# Designing a minibinder around Phe107 of a YqeG family phosphatase

Phe107 is the landmark of this site: an aromatic side chain on a target loop, next to Pro106, offering a greasy surface for a binder to cover. The target is the YqeG family HAD IIIA-type phosphatase from Candidatus Bipolaricaulota. Every structure and every outcome described here is a computer prediction, not a laboratory measurement.

Target sequence: MRDDRRGSGGAVRCLRPDLIVRSIHDLDYDALHRQGVLALLYDLENTLCRWRDWQLDARTRALLRRLQDQGLRIAVLTNARVPPQHPLVLEMEELGIPVVASARKPFRQSFRRTLALLGVSPAQAAMIGDQVLTDVLGGRRAGMYTVLVEPVAHDESRPTKVNRWVERRLGWRIPAA

Around Phe107 the site is mixed. Arg141 and Leu137 sit on one target helix, Arg13, Cys14 and Leu15 on another, and Gly10, Ala11 and Val12 form a loop leading into the latter. The binder is a 64-residue helical minibinder.

Starting design: MPKLTPEELEEFRENLGDVLSPEELREIRKEESPETRREILRGLGRQVFGYSEEKTEKFLALYQ

This is the structural model for those sequences.
Amino acid sequence: MRDDRRGSGGAVRCLRPDLIVRSIHDLDYDALHRQGVLALLYDLENTLCRWRDWQLDARTRALLRRLQDQGLRIAVLTNARVPPQHPLVLEMEELGIPVVASARKPFRQSFRRTLALLGVSPAQAAMIGDQVLTDVLGGRRAGMYTVLVEPVAHDESRPTKVNRWVERRLGWRIPAA
Amino acid sequence: MPKLTPEELEEFRENLGDVLSPEELREIRKEESPETRREILRGLGRQVFGYSEEKTEKFLALYQ
């Protein structure tokens, strides 16, 4: 054994993402689909948009529409307290994308509810987010595929050393694609 | 270090049990350095459970 990343894959399994990418735009969605993923649960802040800046840019909007056109089911699962009448929520509703706000990740209830809304089993879903202790932990405990992304903006109001620790221990690098 | 009330002890156990199994906690204690273990627990306290810094330190003391 020459590499802790390879030899201790079970050290803290509940905190270990299945995949690390720089952004949602670098993720190979075709590969996820071939693995049996039919549904995507996205974190909102620092994953689909900047923290506290609840709006989608054109590139992200185009991505979500393209994934839906390919038959993937999409939901947003966020701890943010987004009002139901906020323009983001209305836009997502127009796209047919449920927004589960105030989710209290990593607790299991919101993951189970979101999976039920999408009509998929945990094994058919991926949780995609930027926080190890909420997105990865919650997704893995729910039995989902987990993807850790870099925050859209590195100016986070709550720095978490656990994300940085996971990145260093797993040898996180930018996917070449 | 302040002593834990029975209410604090019960709350800490319930909240931690909702996010980590006993097996996962045992793995963290066994396989991670003391510093890494403290950072994981601090993150749970501050980020997930919403504890103050002071309450998080009580929480860490229980599970060090």

In the starting model, the binder's Asp18, Val19, Val48 and Phe49 gather around Phe107. Val19 also makes a backbone hydrogen bond to Arg141, and Glu24 forms a salt bridge with that arginine. Binder residues Ile28 and Glu32 lie against Val12, Glu31 against Ala11 and Ile40 against Leu15, while Gln47 hydrogen-bonds to Gln131.

## Round 1: E32D + E39L + I40L

This triple mutation makes predicted binding much weaker, so the best design so far remains the starting one. Before the change, Glu32 in a loop rests on Val12, Ile40 in helix 3 covers Leu15, and Glu39 only grazes Val162. Afterwards the model no longer places the binder reliably. Ile40 to Leu merely reshapes a greasy side chain, and Glu32 to Asp shortens an acid; the contacts don't show which of the three does the damage.

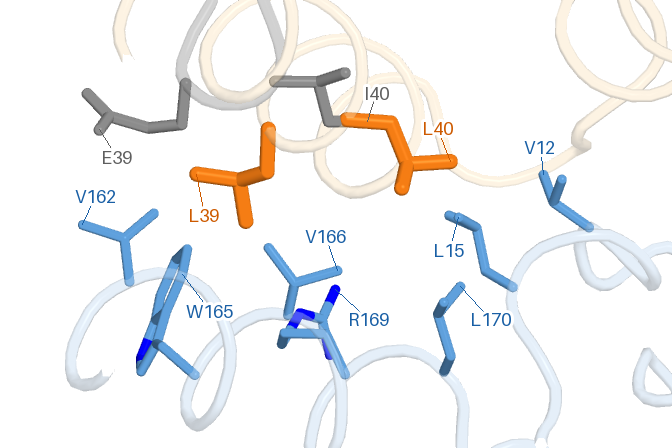
The I40L and E39L mutations near target residues Leu15, Val162 and Trp165, with the old side chains in gray, the new ones in orange and the target's residues in blue. Each close-up shows one of several predicted models, with close polar atoms joined by dashes; only those that persist from model to model count as bonds in the text.

## Round 2: E31N

Predicted affinity is essentially unchanged, and the mutation is not carried forward. Glu31, in helix 2, lies against Ala11; Asn31 has only a slight contact with Arg169. Nearby, the binder's Glu32 gains a salt bridge with Arg169 while Glu24 loses its own with Arg141. One ionic contact appears as another goes, which may be why the balance holds.

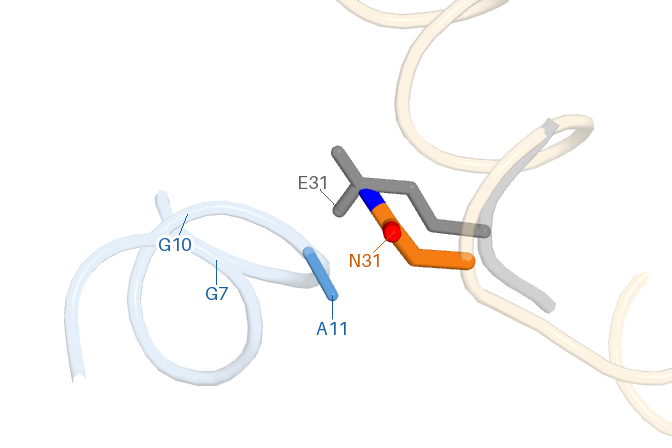
The E31N mutation beside target residues Gly7, Gly10 and Ala11.

## Round 3: E27F

Predicted binding is much weaker with this mutation, and the best design so far stands. Glu27, in helix 2, makes light contact with Ala11 and Arg13. With Phe27 the model offers no dependable placement. A likely reason is that a large, nonpolar ring replaces an acid that suits the positively charged Arg13.

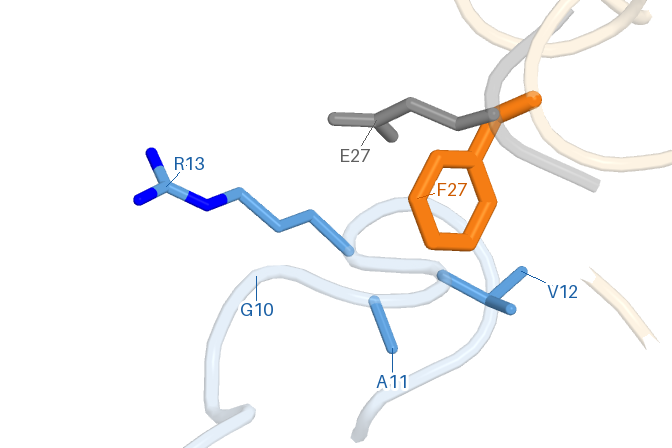
The E27F mutation, laid onto the earlier design's pose, near target residues Ala11, Val12 and Arg13.

## Round 4: V19P

Predicted affinity falls sharply, and Val19 stays. This helix 1 residue touches Pro106 and Phe107, and its backbone hydrogen-bonds to Arg141. With Pro19 the binding pose becomes uncertain. Proline is a poor fit within most helices and restricts backbone hydrogen bonding, so it probably disturbs both the helix and the link to Arg141.

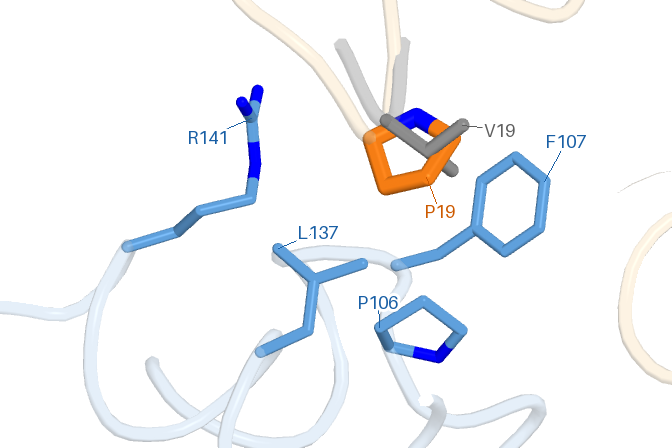
The V19P mutation near target residues Pro106, Phe107, Leu137 and Arg141.

## Round 5: E27A

This mutation also leaves predicted binding much weaker, and Glu27 is kept. Ala27 still rests on Ala11, but the light contact with Arg13 is gone and the whole binder shifts in the model. The binder's Ile40 picks up Trp165 in the new pose, without rescuing the result. Losing a polar, charged group next to Arg13 is a plausible cause.

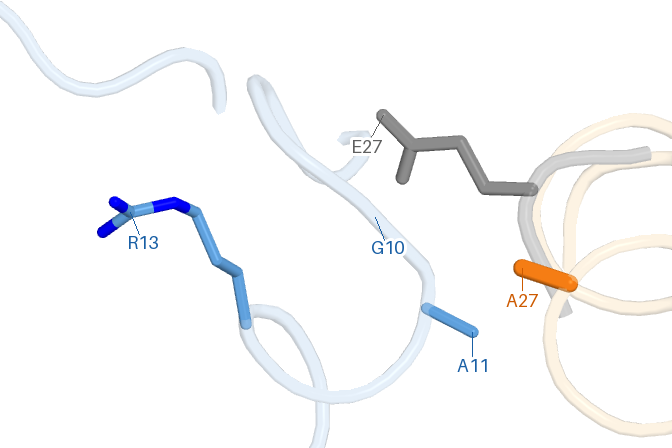
The E27A mutation near target residues Gly10, Ala11 and Arg13.

## Round 6: S21T + E27V + Q47P

Together these mutations cause a large drop in predicted affinity, and none is retained. Ser21, in a loop, just brushes Arg141; Glu27 is lightly placed by Ala11 and Arg13; Gln47, in helix 3, hydrogen-bonds to Gln131. The new model has no trustworthy pose. Val27 removes the acid near Arg13, and Pro47 puts a helix-disrupting residue into helix 3, so either could contribute, but the round cannot separate them.

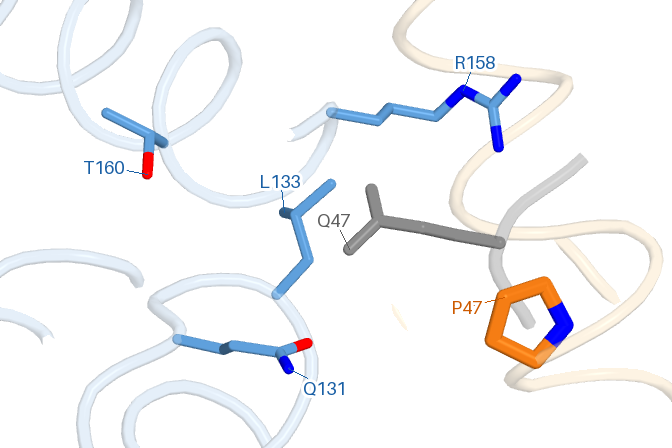
The Q47P mutation near target residues Gln131, Leu133, Arg158 and Thr160.

## Round 7: N15Y + V19P + E27D

Predicted binding is again much weaker, and the best design so far does not change. Asn15, in helix 1, has no lasting contact with the target, whereas Val19 and Glu27 hold the positions described above. The pose is lost once more. V19P alone has already produced a fall of this kind, so it may be enough to explain this one. That leaves the effects of Tyr15 and Asp27 unknown.

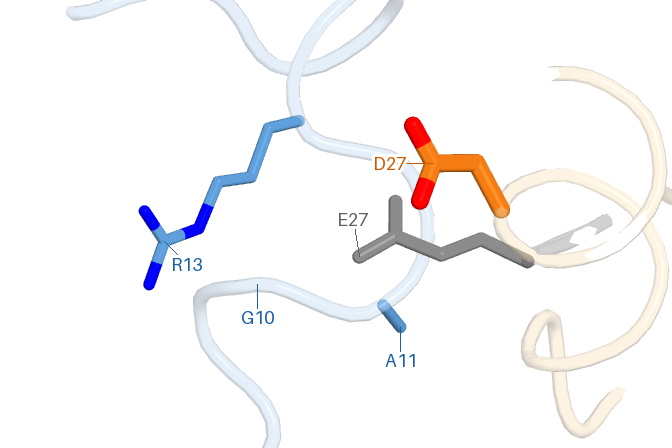
The E27D mutation, laid onto the earlier design's pose, near target residues Gly10, Ala11 and Arg13.

## Round 8: N15L + D18A + E31I

With these three mutations, predicted affinity falls by a wide margin, and all are dropped. Leu15 finds no steady partner on the target. Ala18 still touches Phe107, as Asp18 did, and residue 31 moves from Ala11 to Trp165 as isoleucine. Two acids are lost from a binder facing several arginines, which may matter, but the listed contacts alone don't account for so large a loss.

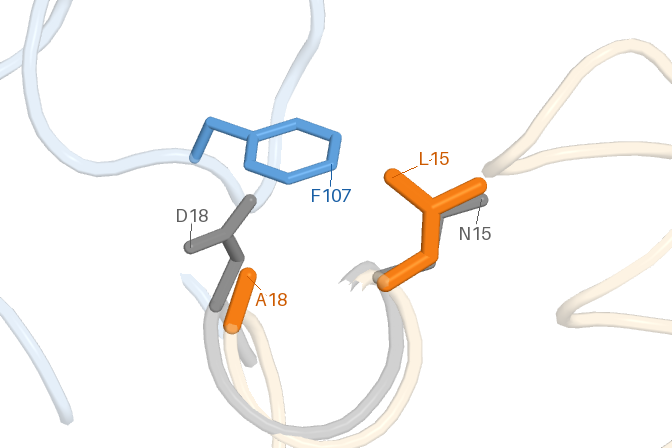
The D18A and N15L mutations near target residue Phe107.

## Round 9: L20I

Predicted binding is stronger, and Ile20 joins the best design so far. Leu20, in the loop after helix 1, only skims Cys14, Leu137 and Arg141; Ile20 settles firmly against Leu137. Elsewhere, the binder's Glu32 gains a salt bridge with Arg169 and Glu39 one with Lys161. The side chains are equally greasy and differ only in shape, so a better fit against Leu137 is the likely benefit.

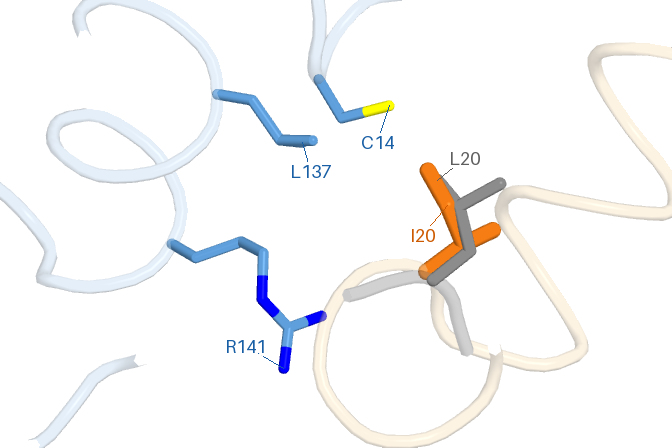
The L20I mutation near target residues Cys14, Leu137 and Arg141.

## Round 10: E24K

This mutation makes predicted affinity fall steeply, and Glu24 stays in the best design so far. Glu24, in helix 2, touches Cys14 and forms a salt bridge with Arg141. Lys24 leaves the model without a convincing pose. The reversed charge probably repels Arg141 where the acid attracted it.

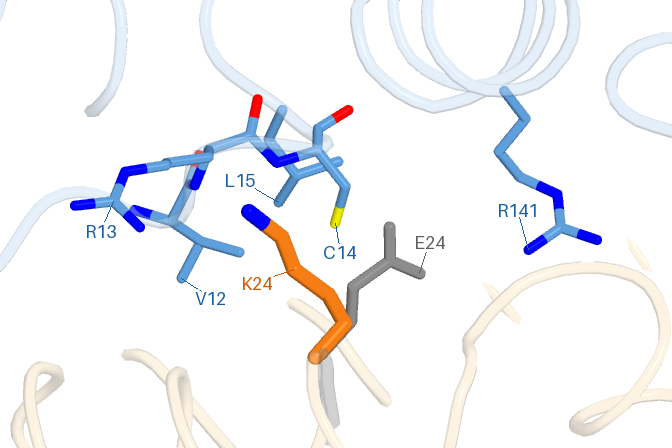
The E24K mutation, laid onto the earlier design's pose, near target residues Arg13, Cys14 and Arg141.

## Round 11: D18E + E24D + R46F

Predicted binding is stronger with this trio, and all three mutations enter the best design so far. Glu18 keeps Asp18's contact with Phe107 and its backbone hydrogen bond to Arg141. Asp24 still touches Cys14, though the salt bridge with Arg141 is no longer seen. Phe46, in helix 3, now lies on Arg158, where Arg46 had no steady contact; removing a positive charge there may help. Gly17 adds a backbone hydrogen bond to Arg141, while Glu32 leaves Trp165 and Glu39 leaves Lys161. The gain belongs to the set.

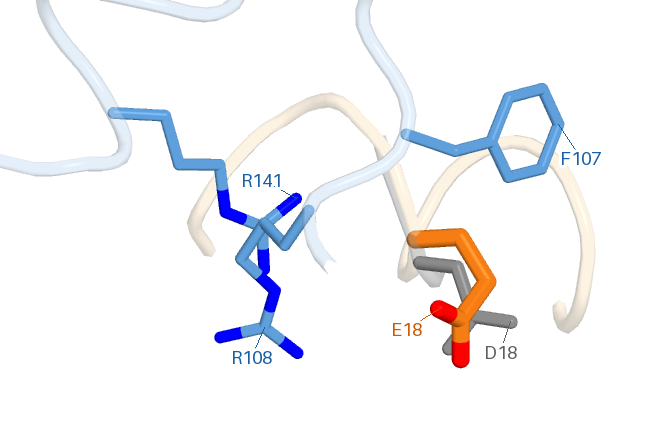
The D18E mutation near target residues Phe107, Arg108 and Arg141.

## Round 12: E27S

Predicted affinity barely moves, and the best design so far keeps Glu27. The glutamate's light touch on Ala11 and Arg13 disappears, and Ser27 has no steady contact in its place. Serine is small but still polar, which may be why it is tolerated here.

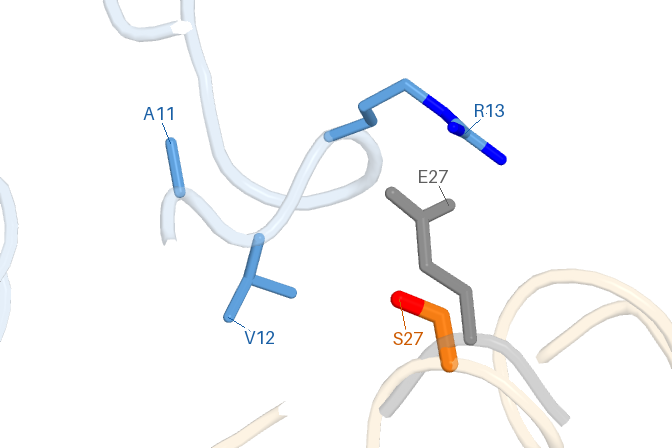
The E27S mutation near target residues Ala11, Val12 and Arg13.

## Round 13: E18K + I40R + F49V

These mutations together leave predicted binding much weaker, and none is kept. Glu18 touches Phe107, Ile40 covers Leu15, and Phe49, in helix 3, lies against Phe107. Their replacements give no reliable pose. The round adds two positive charges to a site rich in arginine and swaps an aromatic ring for a smaller side chain, all unfavorable on paper, but the shares cannot be told apart.

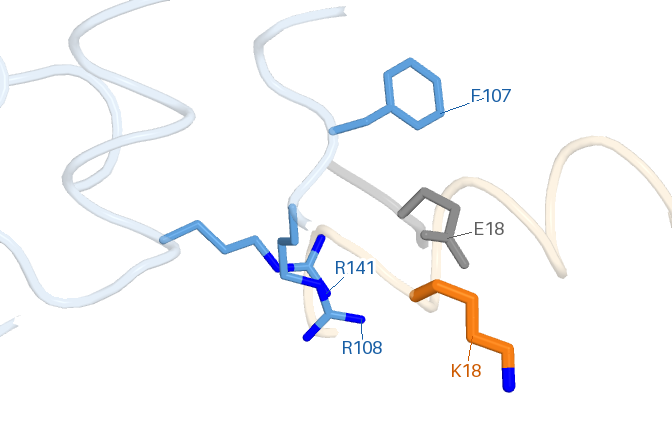
The E18K mutation, laid onto the earlier design's pose, near target residues Phe107, Arg108 and Arg141.

## Round 14: E18D + E39A + E53K

Predicted affinity rises, and the three mutations become part of the best design so far. Asp18 keeps Phe107 and the backbone bond to Arg141, and adds Arg108 through a salt bridge and hydrogen bonds from both its side chain and its backbone. Ala39 stays on Trp165, as Glu39 did, and Lys53 has no steady contact, like Glu53. Asn15 now meets Phe107, and Val19 reaches Leu137. The new acid–arginine pairing is a likely contributor, though the mutations were not tested apart.

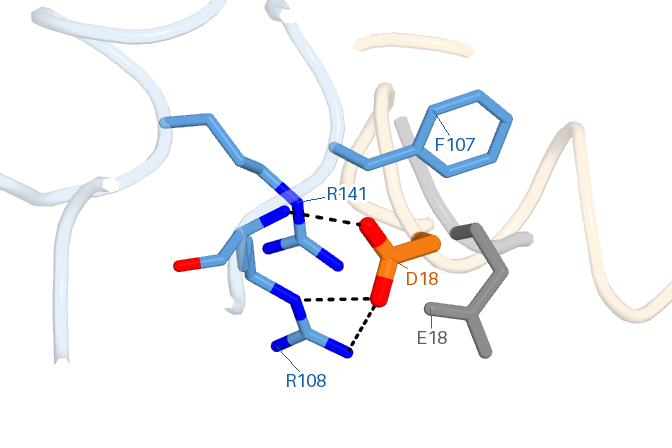
The E18D mutation near target residues Phe107, Arg108 and Arg141.

## Round 15: I20L

Predicted binding is weaker, and Ile20 remains. Leu20 still lies on Leu137, and Val48 gains Phe107, but Asp18 loses all its contacts with Arg108. Losing that charged pairing probably outweighs the extra greasy contact.

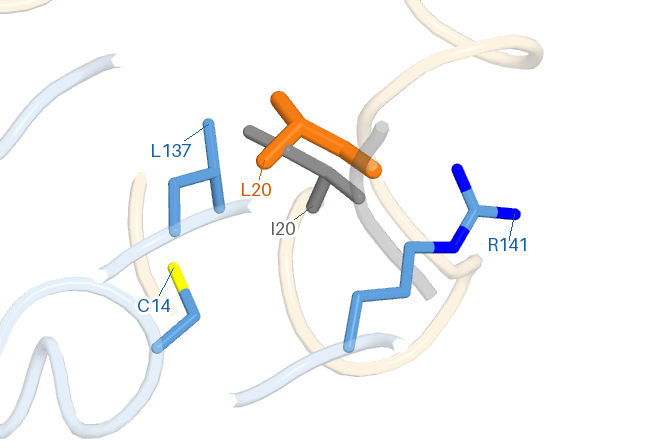
The I20L mutation near target residues Cys14, Leu137 and Arg141.

## Round 16: V48M

This mutation lowers predicted affinity, and Val48 is retained. Val48, in helix 3, sits against Pro106; Met48 does too, and also reaches Thr134. The added contact brings no benefit, perhaps because the longer side chain fits less well.

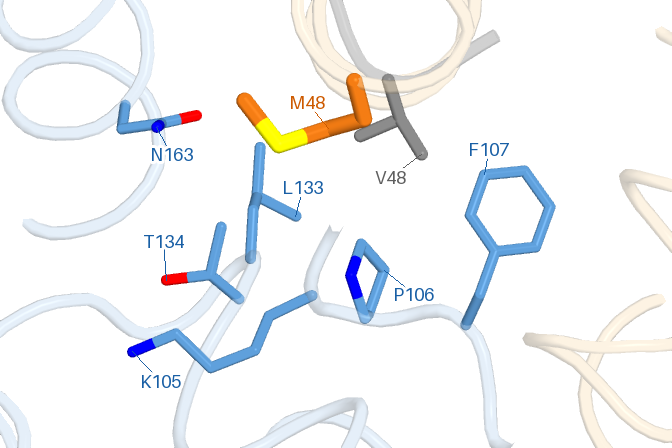
The V48M mutation near target residues Pro106, Phe107, Leu133 and Thr134.

## The best design overall

The best design is the one reached with E18D + E39A + E53K. Relative to the start it carries L20I, E24D, E39A, R46F and E53K, with Asp18 restored. Its predicted binding is much stronger than the starting design's, and its modelled interface is confident.

Final design: MPKLTPEELEEFRENLGDVISPEDLREIRKEESPETRRAILRGLGFQVFGYSKEKTEKFLALYQ

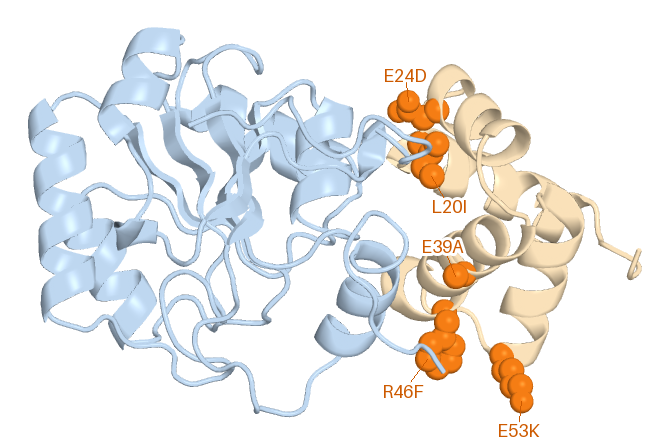
The whole final complex, with the target in pale blue, the binder in pale orange and the side chains that differ from the start as orange spheres.

## What this target wants from a binder

The predictions favor a greasy core with acids placed to meet the arginines. Around Phe107 and Pro106, they support valine at 19 and 48: proline at 19 fails by itself, and methionine at 48 is weaker. Phe49 also covers Phe107, but its only replacement came in a group. Position 20 has the clearest preference, for isoleucine over leucine against Leu137, seen in both directions.

An acid suits position 18, near Arg108 and Arg141, with aspartate in the best design; alanine and lysine there appear only in failed groups. Position 24 should not be lysine, while aspartate is acceptable within a successful set. At 27, glutamate pairs with Arg13 in the final model and serine is tolerated, but phenylalanine and alanine are strongly disfavored. Ile40 covers Leu15 and is best left alone, though its replacements were never tested singly. Above all, the predictions advise against proline at 19 and against a positive charge facing Arg141.